# Antibody Fv variants against the ERDJ2B J domain

The target is the J domain of the *Arabidopsis thaliana* DnaJ protein ERDJ2B.

Target sequence: EPFGILGLEPGASDSEIKKAYRRLSIQYHPDKNPDPEANKYFVESIAKAYQALTDPLSRENFEKYG

Starting Fv, numbered sequentially along each chain: VH: EVQLQQSGAELVKPGASVKLSCTASGFNIANASIHWVKQRPEKGLEWIGRINAKDGYTKYDPKFQDKATITADTSSNTAYLQLSSLTSEDTAVYYCAGRRIEMKLYWGQGTTLTVSS VL: DIQMTQSPASLSASVGETVTITCRASGNVYALLAWYQQKQGKSPQLLVYNADELKDGVPSRFSGSGSGTQYSLKINSLQPEDFGSYYCQHDFILPFTFGGGTKLEIK

The predicted pose of the binder on its target:
């Protein structure tokens, strides 16, 4: 669930989504987090959740079907 | 004020090694990553690699894996780039750049390395 | 590894024109992309980070945009001080590669 992955409630604004993603990208960035599992989680979950909420088609499908 | 001060220009002979330094002021490199970037005359920027100074973890672009060694000494707040088996292709300006708390990179002034017989 | 393809390699434009420089990534960089300006003899200077965030002090005539694999830097109303070289760099996954650069010449 992409809102949950970003630590947001469903219905969060585009600005809130972007701000959450920026915060998480710093927290999990390979320059900041030495754990390779953290970087994997960022690449496989966080970044994809961000794309799901910021790509208009992906966002529309999520809002209709979950 | 955050600054990265790099060591002075170097003129070296082919086959030698050189160690370039990058000293931070205004922040502790233990809380940063230090990146090194090569720029040959009239060429673009090439990312060499970086070190996370706290744990010493390095990563390199494969092109530099056998050329460059990046180290850090947190007690002197200094990162180093060592280049081995120098050739004329190593003649370039070398920049260090630091990433601290935010995503922005802060750049040093560059060190000119000339490899000449 | 993600490679950045930057275009054009060189560009000539007049003062007052608007120009756009593009970078294409070989894989998604999820907006983790920066733009740098480099003037002759100087170190690179950050203009834009996170694809569209302008660094404090950079004139508002600069703007970044893009997502996925395609990103652009737009310079509105070119000024004489804007000539120089421009580079994109992603900072998504190591290695953090640069685009090949764009040399901007102003007539």
């Amino acid at each position: 669930e992409p809102f949950g992955i970003l630590g947001l409630e469903p219905g969060a604004s585009d600005s809130e989504i972007k701000k959450a993603y920026r915060r998480l990208s710093i927290q999990y960035h390979p320059d900041k987090n030495p754990d390779p599992e953290a970087n994997k989680y960022f690449v496989e979950s966080i970044a994809k959740a961000y794309q799901a909420l910021t790509d208009p088609l992906s966002r529309e499908n999520f809002e209709k079907y979950g | 004020e955050v600054q990265l001060q790099q060591s002075g220009a170097e003129l070296v002979k082919p086959g030698a090694s050189v160690k370039l330094s990058c000293t931070a002021s205004g922040f502790n490199i233990a809380n940063a990553s230090i990146h090194w970037v090569k720029q040959r005359p009239e060429k673009g920027l090439e990312w060499i690699g970086r070190i996370n100074a706290k744990d010493g973890y390095t990563k390199y672009d494969p092109k530099f894996q056998d050329k460059a060694t990046i180290t850090a000494d947190t007690s002197s707040n200094t990162a180093y780039l060592q280049l081995s088996s120098l050739t004329s292709e190593d003649t370039a300006v070398y920049y260090c750049a630091g990433r601290r708390i935010e995503m922005k990179l802060y750049w040093g002034q560059g060190t000119t390395l000339t490899v000449s017989s | 590894d993600i490679q950045m393809t930057q275009s054009p390699a060189s560009l000539s434009a007049s003062v007052g024109e608007t120009v756009t420089i593009t970078c294409r990534a070989s894989g998604n960089v999820y907006a983790l992309l920066a733009w740098y300006q480099q003037k002759q003899g100087k170190s690179p200077q950050l203009l834009v980070y996170n694809a569209d965030e302008l660094k404090d002090g950079v004139p508002s005539r600069f703007s970044g945009s893009g997502s996925g694999t395609q990103y652009s830097l737009k310079i509105n109303s070119l000024q004489p001080e804007d000539f120089g070289s421009y580079y994109c760099q992603h900072d998504f996954i190591l290695p953090f590669t640069f685009g090949g650069g764009t040399k901007l010449e102003i007539k």

All structures here are computational models, and the binding outcomes drawn from them are predictions, not measurements.

## Heavy p.Arg99Tyr; light p.Tyr30Phe and p.Phe92Trp

This variant is predicted to destabilize the complex severely compared with the starting design, the initial baseline. It has no reliable pose. In the baseline, heavy Arg99 (CDR-H3) forms a salt bridge with target Asp31, which tyrosine cannot reproduce. Light Tyr30 (CDR-L1) and Phe92 (CDR-L3) cover a helical patch around target Ala47.

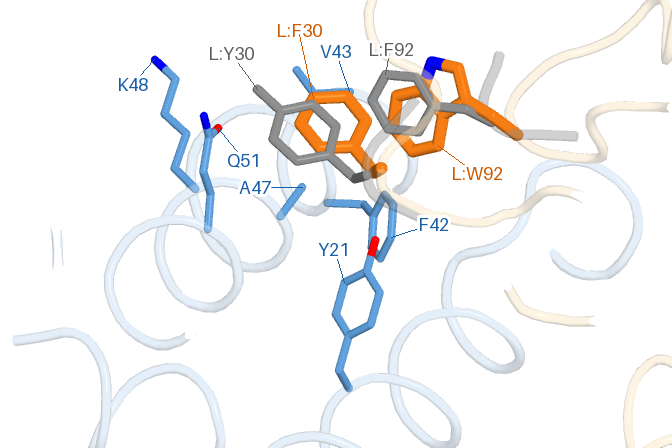
Light p.Phe92Trp and p.Tyr30Phe near target Phe42, Ala47 and Gln51, with old side chains gray, new ones orange and target residues blue. Throughout, dashed lines are the polar contacts of just the one model drawn; the text follows the consensus of the predictions, so the two can differ.

## Heavy p.His35Lys; light p.Tyr30Leu and p.Glu53Trp

By the model, this variant is far less likely to bind. Heavy Lys35 (CDR-H1) gains a salt bridge to target Asp31, but heavy Ser33 and Arg50 lose their bonds to it, suggesting that lysine displaces existing partners. Light Trp53 (CDR-L2) gives up the salt bridge to target Arg22, while light Leu30 preserves the tyrosine's contacts.

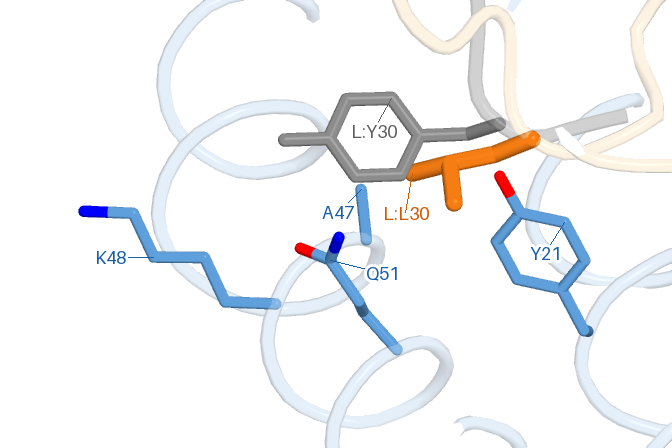
Light p.Tyr30Leu beside target Tyr21, Ala47 and Gln51.

## Heavy p.Ser33Asp and p.Asn52Thr; light p.Phe96Leu

These mutations are predicted to diminish binding sharply, leaving placement uncertain. In the baseline, heavy Ser33 (CDR-H1) hydrogen-bonds to target Asp31, which an aspartate would probably repel. Heavy Asn52 (CDR-H2) and light Phe96 (CDR-L3) both engage neighboring target Pro30.

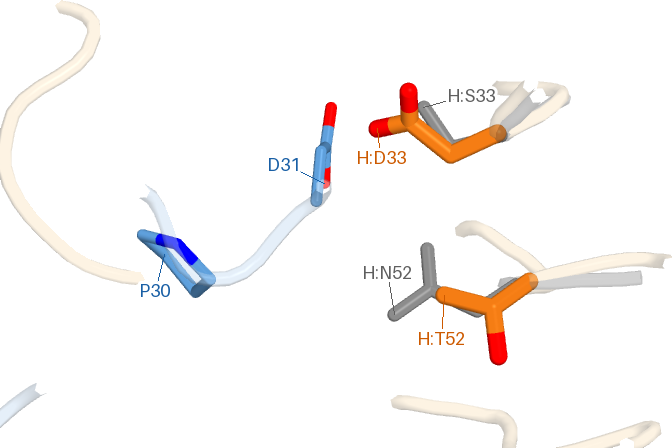
Heavy p.Asn52Thr and p.Ser33Asp near target Pro30 and Asp31, with the variant laid onto the earlier pose.

## Light p.Tyr30Trp, p.Asp91His and p.Phe92Leu

The model rates this combination much less likely to bind and cannot dock it convincingly. It alters both aromatic residues facing target Ala47, along with light Asp91 (CDR-L3), whose backbone bonds to target His29. Their effects cannot be separated.

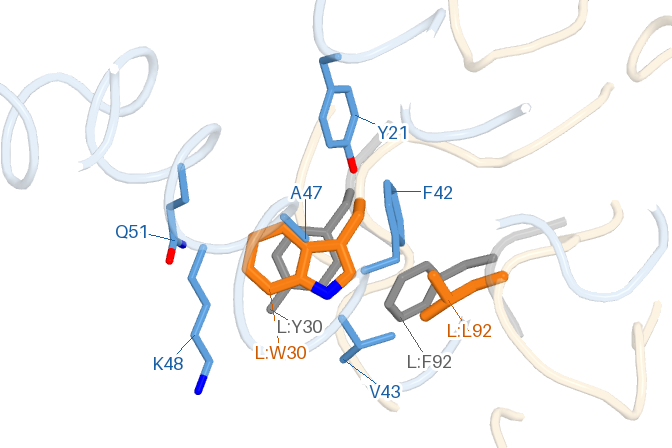
Light p.Tyr30Trp and p.Phe92Leu near target Phe42, Val43 and Ala47.

## Light p.Leu32Lys and p.Phe96Leu

The pair is predicted to destabilize the complex. Light Lys32 (CDR-L1) hydrogen-bonds to target Ser25 and touches Tyr21, but abandons target Phe42. Light Leu96 loses the ring's packing against target His29 and Pro30. The new polar bond apparently does not repay the lost packing.

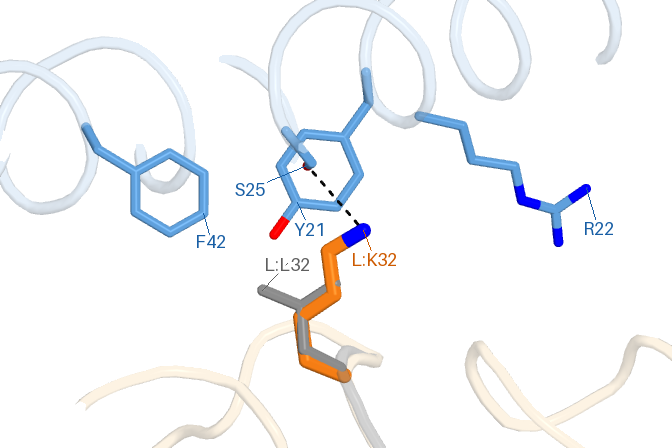
Light p.Leu32Lys among target Tyr21, Ser25 and Phe42.

## Heavy p.Ile29Leu and p.Arg50Phe

Together these are predicted to boost binding, and the variant becomes the baseline. Heavy Phe50 (CDR-H2) replaces a salt bridge to target Asp31 and a bond to the Pro30 backbone with packing against both. Heavy Tyr57 now reaches target Pro34. Broader packing may explain the gain, although heavy Leu29 (CDR-H1), which makes no stable contact, could contribute indirectly.

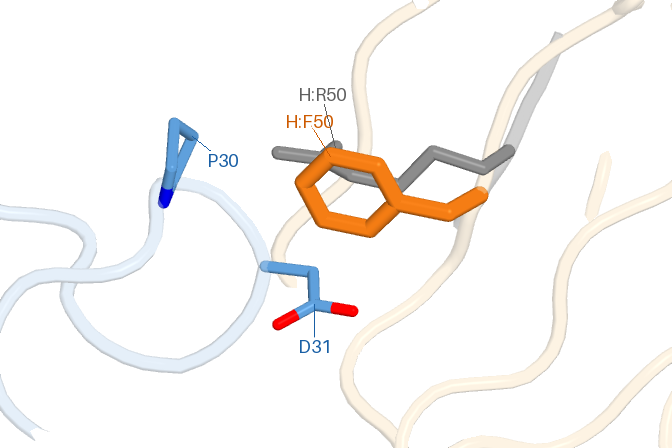
Heavy p.Arg50Phe beside target Pro30 and Asp31.

## Heavy p.His35Trp, p.Phe50Leu and p.Tyr57Gly

Predicted binding diminishes greatly. Heavy Trp35 still hydrogen-bonds to target Asp31, but heavy Leu50 no longer covers target Pro30, and heavy Gly57 (CDR-H2) has no side chain to meet target Pro34. Uncovering these prolines plausibly costs hydrophobic contact.

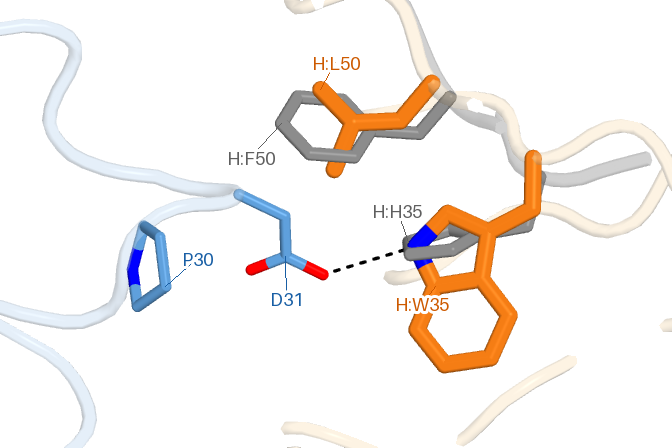
Heavy p.Phe50Leu and p.His35Trp near target Pro30 and Asp31.

## Heavy p.Ser33Lys and p.Phe50Leu; light p.Leu32Ile

This variant is far less likely to bind, by the model, and yields no dependable complex. Lysine complements target Asp31 in charge but may be too long for the serine's site. The other mutations reshape side chains that rest on target Pro30 and Phe42 in the baseline.

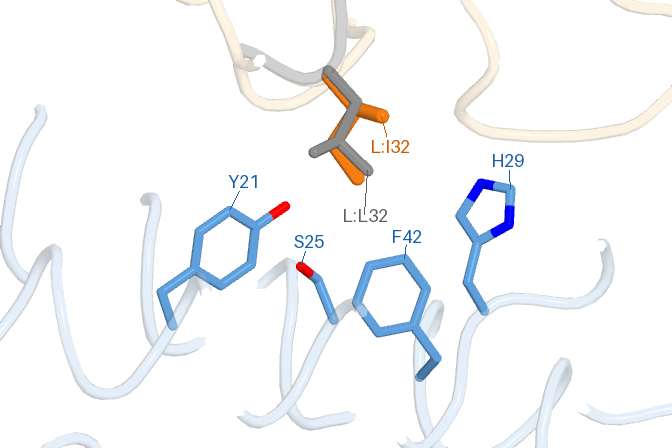
Light p.Leu32Ile near target Ser25 and Phe42.

## Heavy p.Ser33Glu and p.Arg99Leu; light p.Leu94Ile

Strong destabilization is predicted, with the binding mode unresolved. The heavy mutations add a negative charge and remove a positive one beside target Asp31, a likely electrostatic penalty. The effect of altering light Leu94 (CDR-L3), which lies against target Pro30, is unknown.

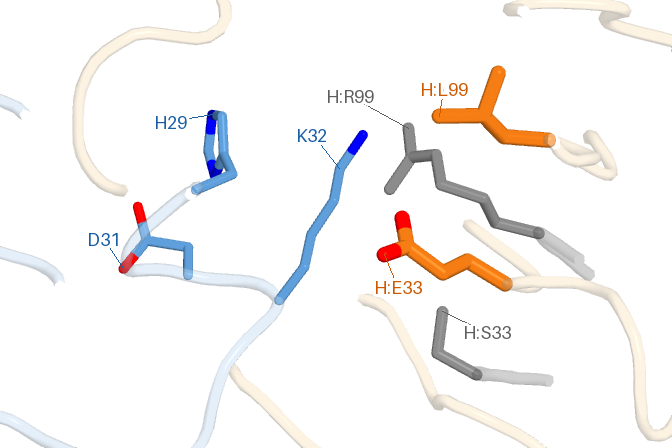
Heavy p.Ser33Glu and p.Arg99Leu near target His29, Asp31 and Lys32.

## Heavy p.Arg99Glu; light p.Tyr30Phe and p.Phe96Tyr

The model predicts greatly diminished binding and finds no trustworthy orientation. Heavy Glu99 turns the salt-bridge partner of target Asp31 into a like charge. That seems a larger disturbance than removing or adding a hydroxyl on the light-chain rings.

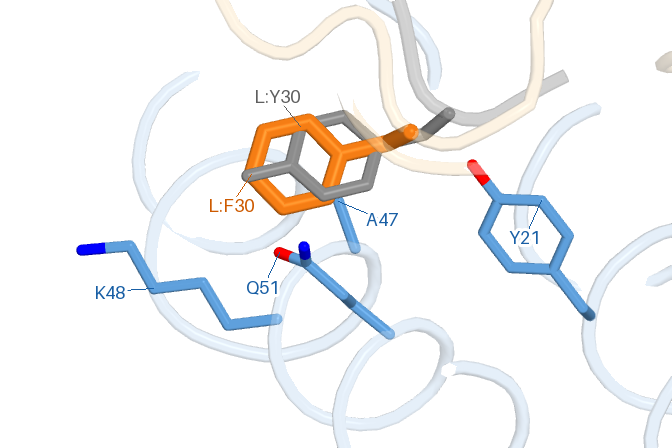
Light p.Tyr30Phe near target Tyr21, Ala47 and Gln51.

## Heavy p.Phe50Trp; light p.Asn50Asp

Binding becomes much less likely in the model, and no pose is well supported. Tryptophan may crowd target Pro30 and Asp31. Light Asn50 (CDR-L2) contacts target Arg22 in the baseline, so aspartate looks complementary, but it also adds charge beside acidic light Asp52 and Glu53.

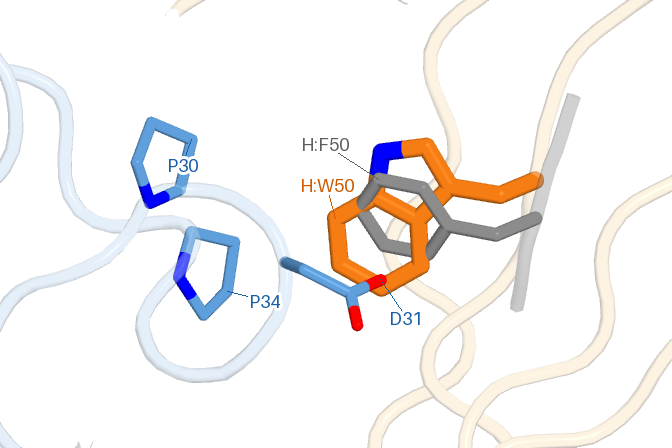
Heavy p.Phe50Trp near target Pro30, Asp31 and Pro34.

## Heavy p.Ile101Glu; light p.Leu32Met and p.Phe96Tyr

These mutations are predicted to stabilize the complex and are carried into the baseline. Flexible, nonpolar light Met32 maintains packing on target Ser25 and Phe42. Light Tyr96 retains target His29 but loses Pro30, and heavy Glu101 (CDR-H3) drops a marginal contact with target Ile26. Heavy Tyr57 gains a hydrogen bond to the target Asn33 backbone. These shifts do not clearly explain the gain.

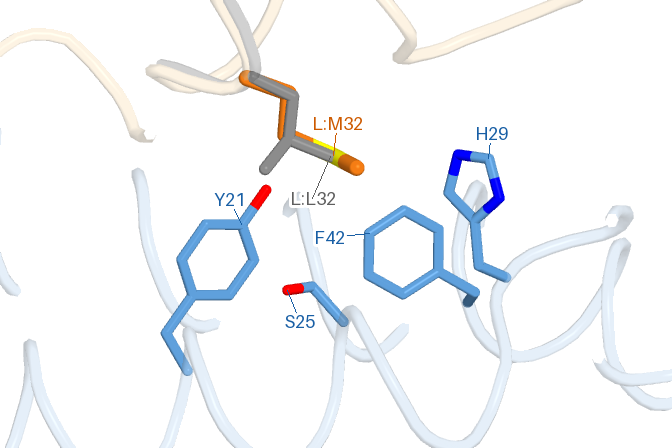
Light p.Leu32Met beside target Ser25 and Phe42.

## Heavy p.Phe50Arg and p.Tyr57Asn

This pair is predicted to diminish binding. Heavy Arg50 recovers its salt bridge to target Asp31, but heavy Asn57 loses the tyrosine's packing on target Pro34 and bonds to the Pro30 and Asn33 backbones. The shorter side chain probably cannot reach the loop.

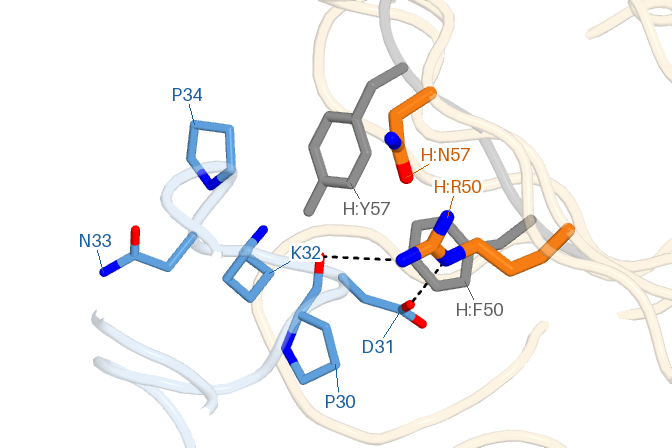
Heavy p.Tyr57Asn and p.Phe50Arg along the target loop from Pro30 to Pro34.

## Heavy p.Asn52Tyr; light p.Asn50Tyr and p.Ile93Trp

The enlarged side chains are predicted to destabilize the complex substantially. Heavy Tyr52 trades a bond to the target Asp31 backbone for packing on Pro34. Light Tyr50 adds a hydrogen bond to target Ser25, and light Trp93 (CDR-L3) spreads across target Pro30, Asn39 and Val43. The added contacts do not account for the decline, though lost backbone bonds might.

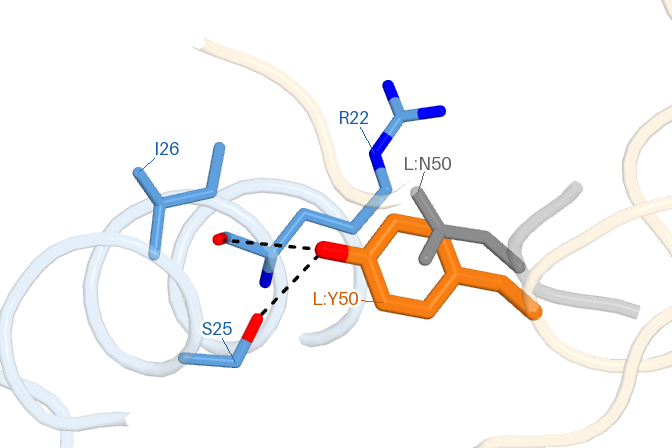
Light p.Asn50Tyr near target Arg22, Ser25 and Ile26.

## Light p.Tyr30Trp and p.Ile93Met

By the model, these make binding far less likely. Light Trp30 shifts from target Gln51 toward Val43, and light Asn28 loses its hydrogen bond to target Gln51. Light Met93 only grazes the target. The larger ring may fit this helix poorly.

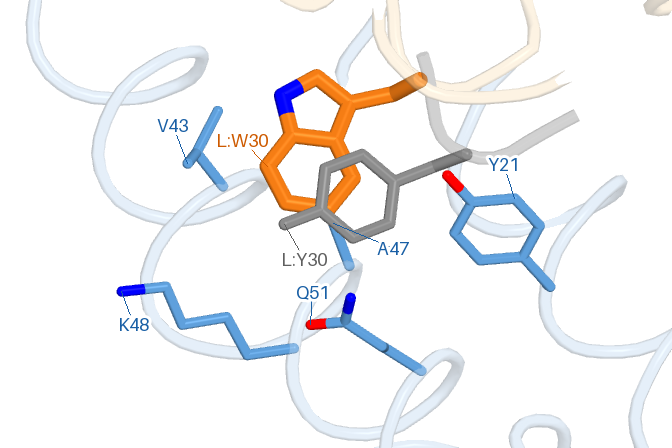
Light p.Tyr30Trp near target Val43, Ala47 and Gln51.

## Heavy p.Tyr57Trp; light p.Tyr30Phe and p.Asp52Thr

A large drop in binding is predicted. Light Thr52 (CDR-L2) forfeits salt bridges to target Lys18 and Arg22. Heavy Trp57 packs along the target loop without the tyrosine's hydrogen bonds. Light Phe30 keeps the earlier contacts, so the polar losses are the likelier cause.

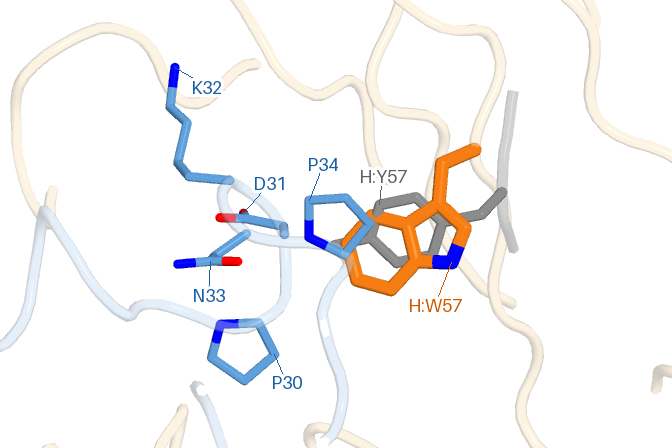
Heavy p.Tyr57Trp beside target Pro30, Asp31, Asn33 and Pro34.

## Heavy p.Phe50Arg and p.Glu102Asp; light p.Phe92Leu

The variant is predicted to boost binding and replaces the baseline. Heavy Arg50 again bonds to target Asp31 and the Pro30 backbone, while heavy Tyr57 disengages. Light Leu92 releases target Ala47, keeps Phe42 and Val43, and bonds through its backbone to target Asn39. Heavy Asp102 (CDR-H3) loses a faint contact with target Ile26. Arg50 and Leu92 each appeared in poorer variants, so their value probably depends on context.

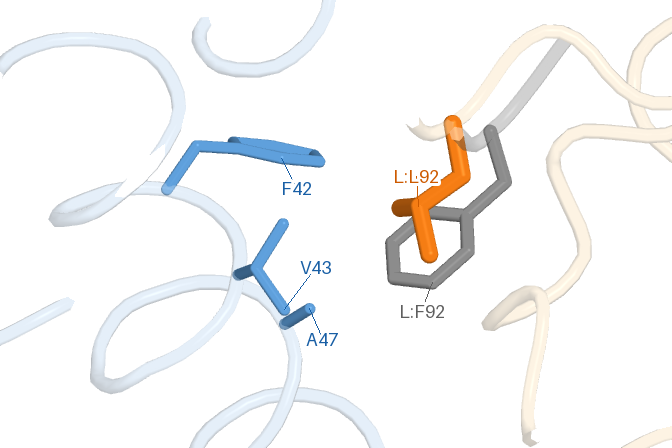
Light p.Phe92Leu beside target Phe42, Val43 and Ala47.

## Light p.Leu92Phe and p.Tyr96Trp

The model predicts a strongly destabilized complex. Light Phe92 regains target Ala47, and its backbone bond moves from target Asn39 to His29. Light Trp96 scarcely reaches target Asp31, losing the tyrosine's hydrogen bond there and its packing on His29 and Pro30. Since Phe92 served in earlier baselines, tryptophan is the stronger suspect.

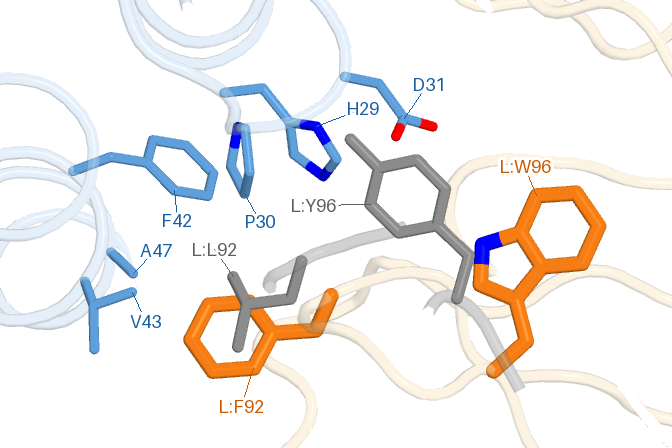
Light p.Leu92Phe and p.Tyr96Trp near target His29, Asp31 and Phe42.

## Final design and target preferences

The best design carries heavy p.Ile29Leu, p.Ile101Glu and p.Glu102Asp with light p.Leu32Met, p.Phe92Leu and p.Phe96Tyr; heavy position 50 has returned to arginine. Its interface is modeled confidently, and it is predicted to be far more likely to bind than the start.

Final sequence: VH: EVQLQQSGAELVKPGASVKLSCTASGFNLANASIHWVKQRPEKGLEWIGRINAKDGYTKYDPKFQDKATITADTSSNTAYLQLSSLTSEDTAVYYCAGRREDMKLYWGQGTTLTVSS VL: DIQMTQSPASLSASVGETVTITCRASGNVYAMLAWYQQKQGKSPQLLVYNADELKDGVPSRFSGSGSGTQYSLKINSLQPEDFGSYYCQHDLILPYTFGGGTKLEIK

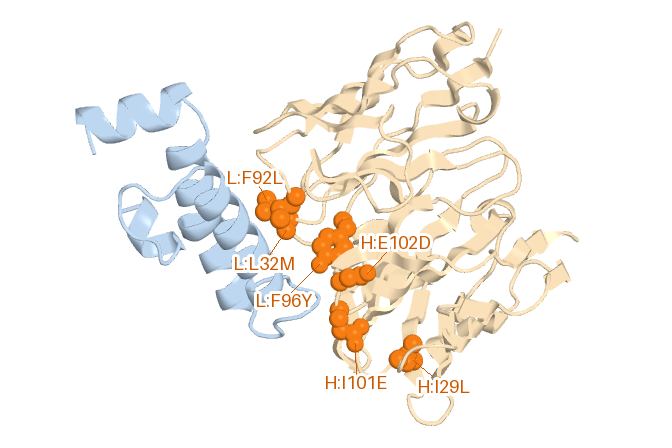
The final complex, with the target pale blue, the binder pale orange and side chains that differ from the start as orange spheres.

The predictions favor surrounding the target's His29–Pro30–Asp31 loop with hydrogen-bond donors and positive charge: heavy Ser33, His35, Asn52 and Arg99, plus light Tyr96. Heavy position 50 accepts arginine or phenylalanine, depending on context. Heavy Met103 and light Leu94 supply nonpolar packing.

On the target helices, the predictions favor leucine or methionine at light 32 and leucine or phenylalanine at light 92, both against target Phe42. They also favor light Tyr30 over target Ala47 and Gln51, and acidic light Asp52 and Glu53 opposite target Lys18 and Arg22.

Although no mutation is tested alone, the predictions argue against acidic residues at heavy 33 or 99, lysine at heavy 33 or 35 or light 32, and shortening heavy Tyr57. Every variant that introduces tryptophan is predicted to bind much more weakly.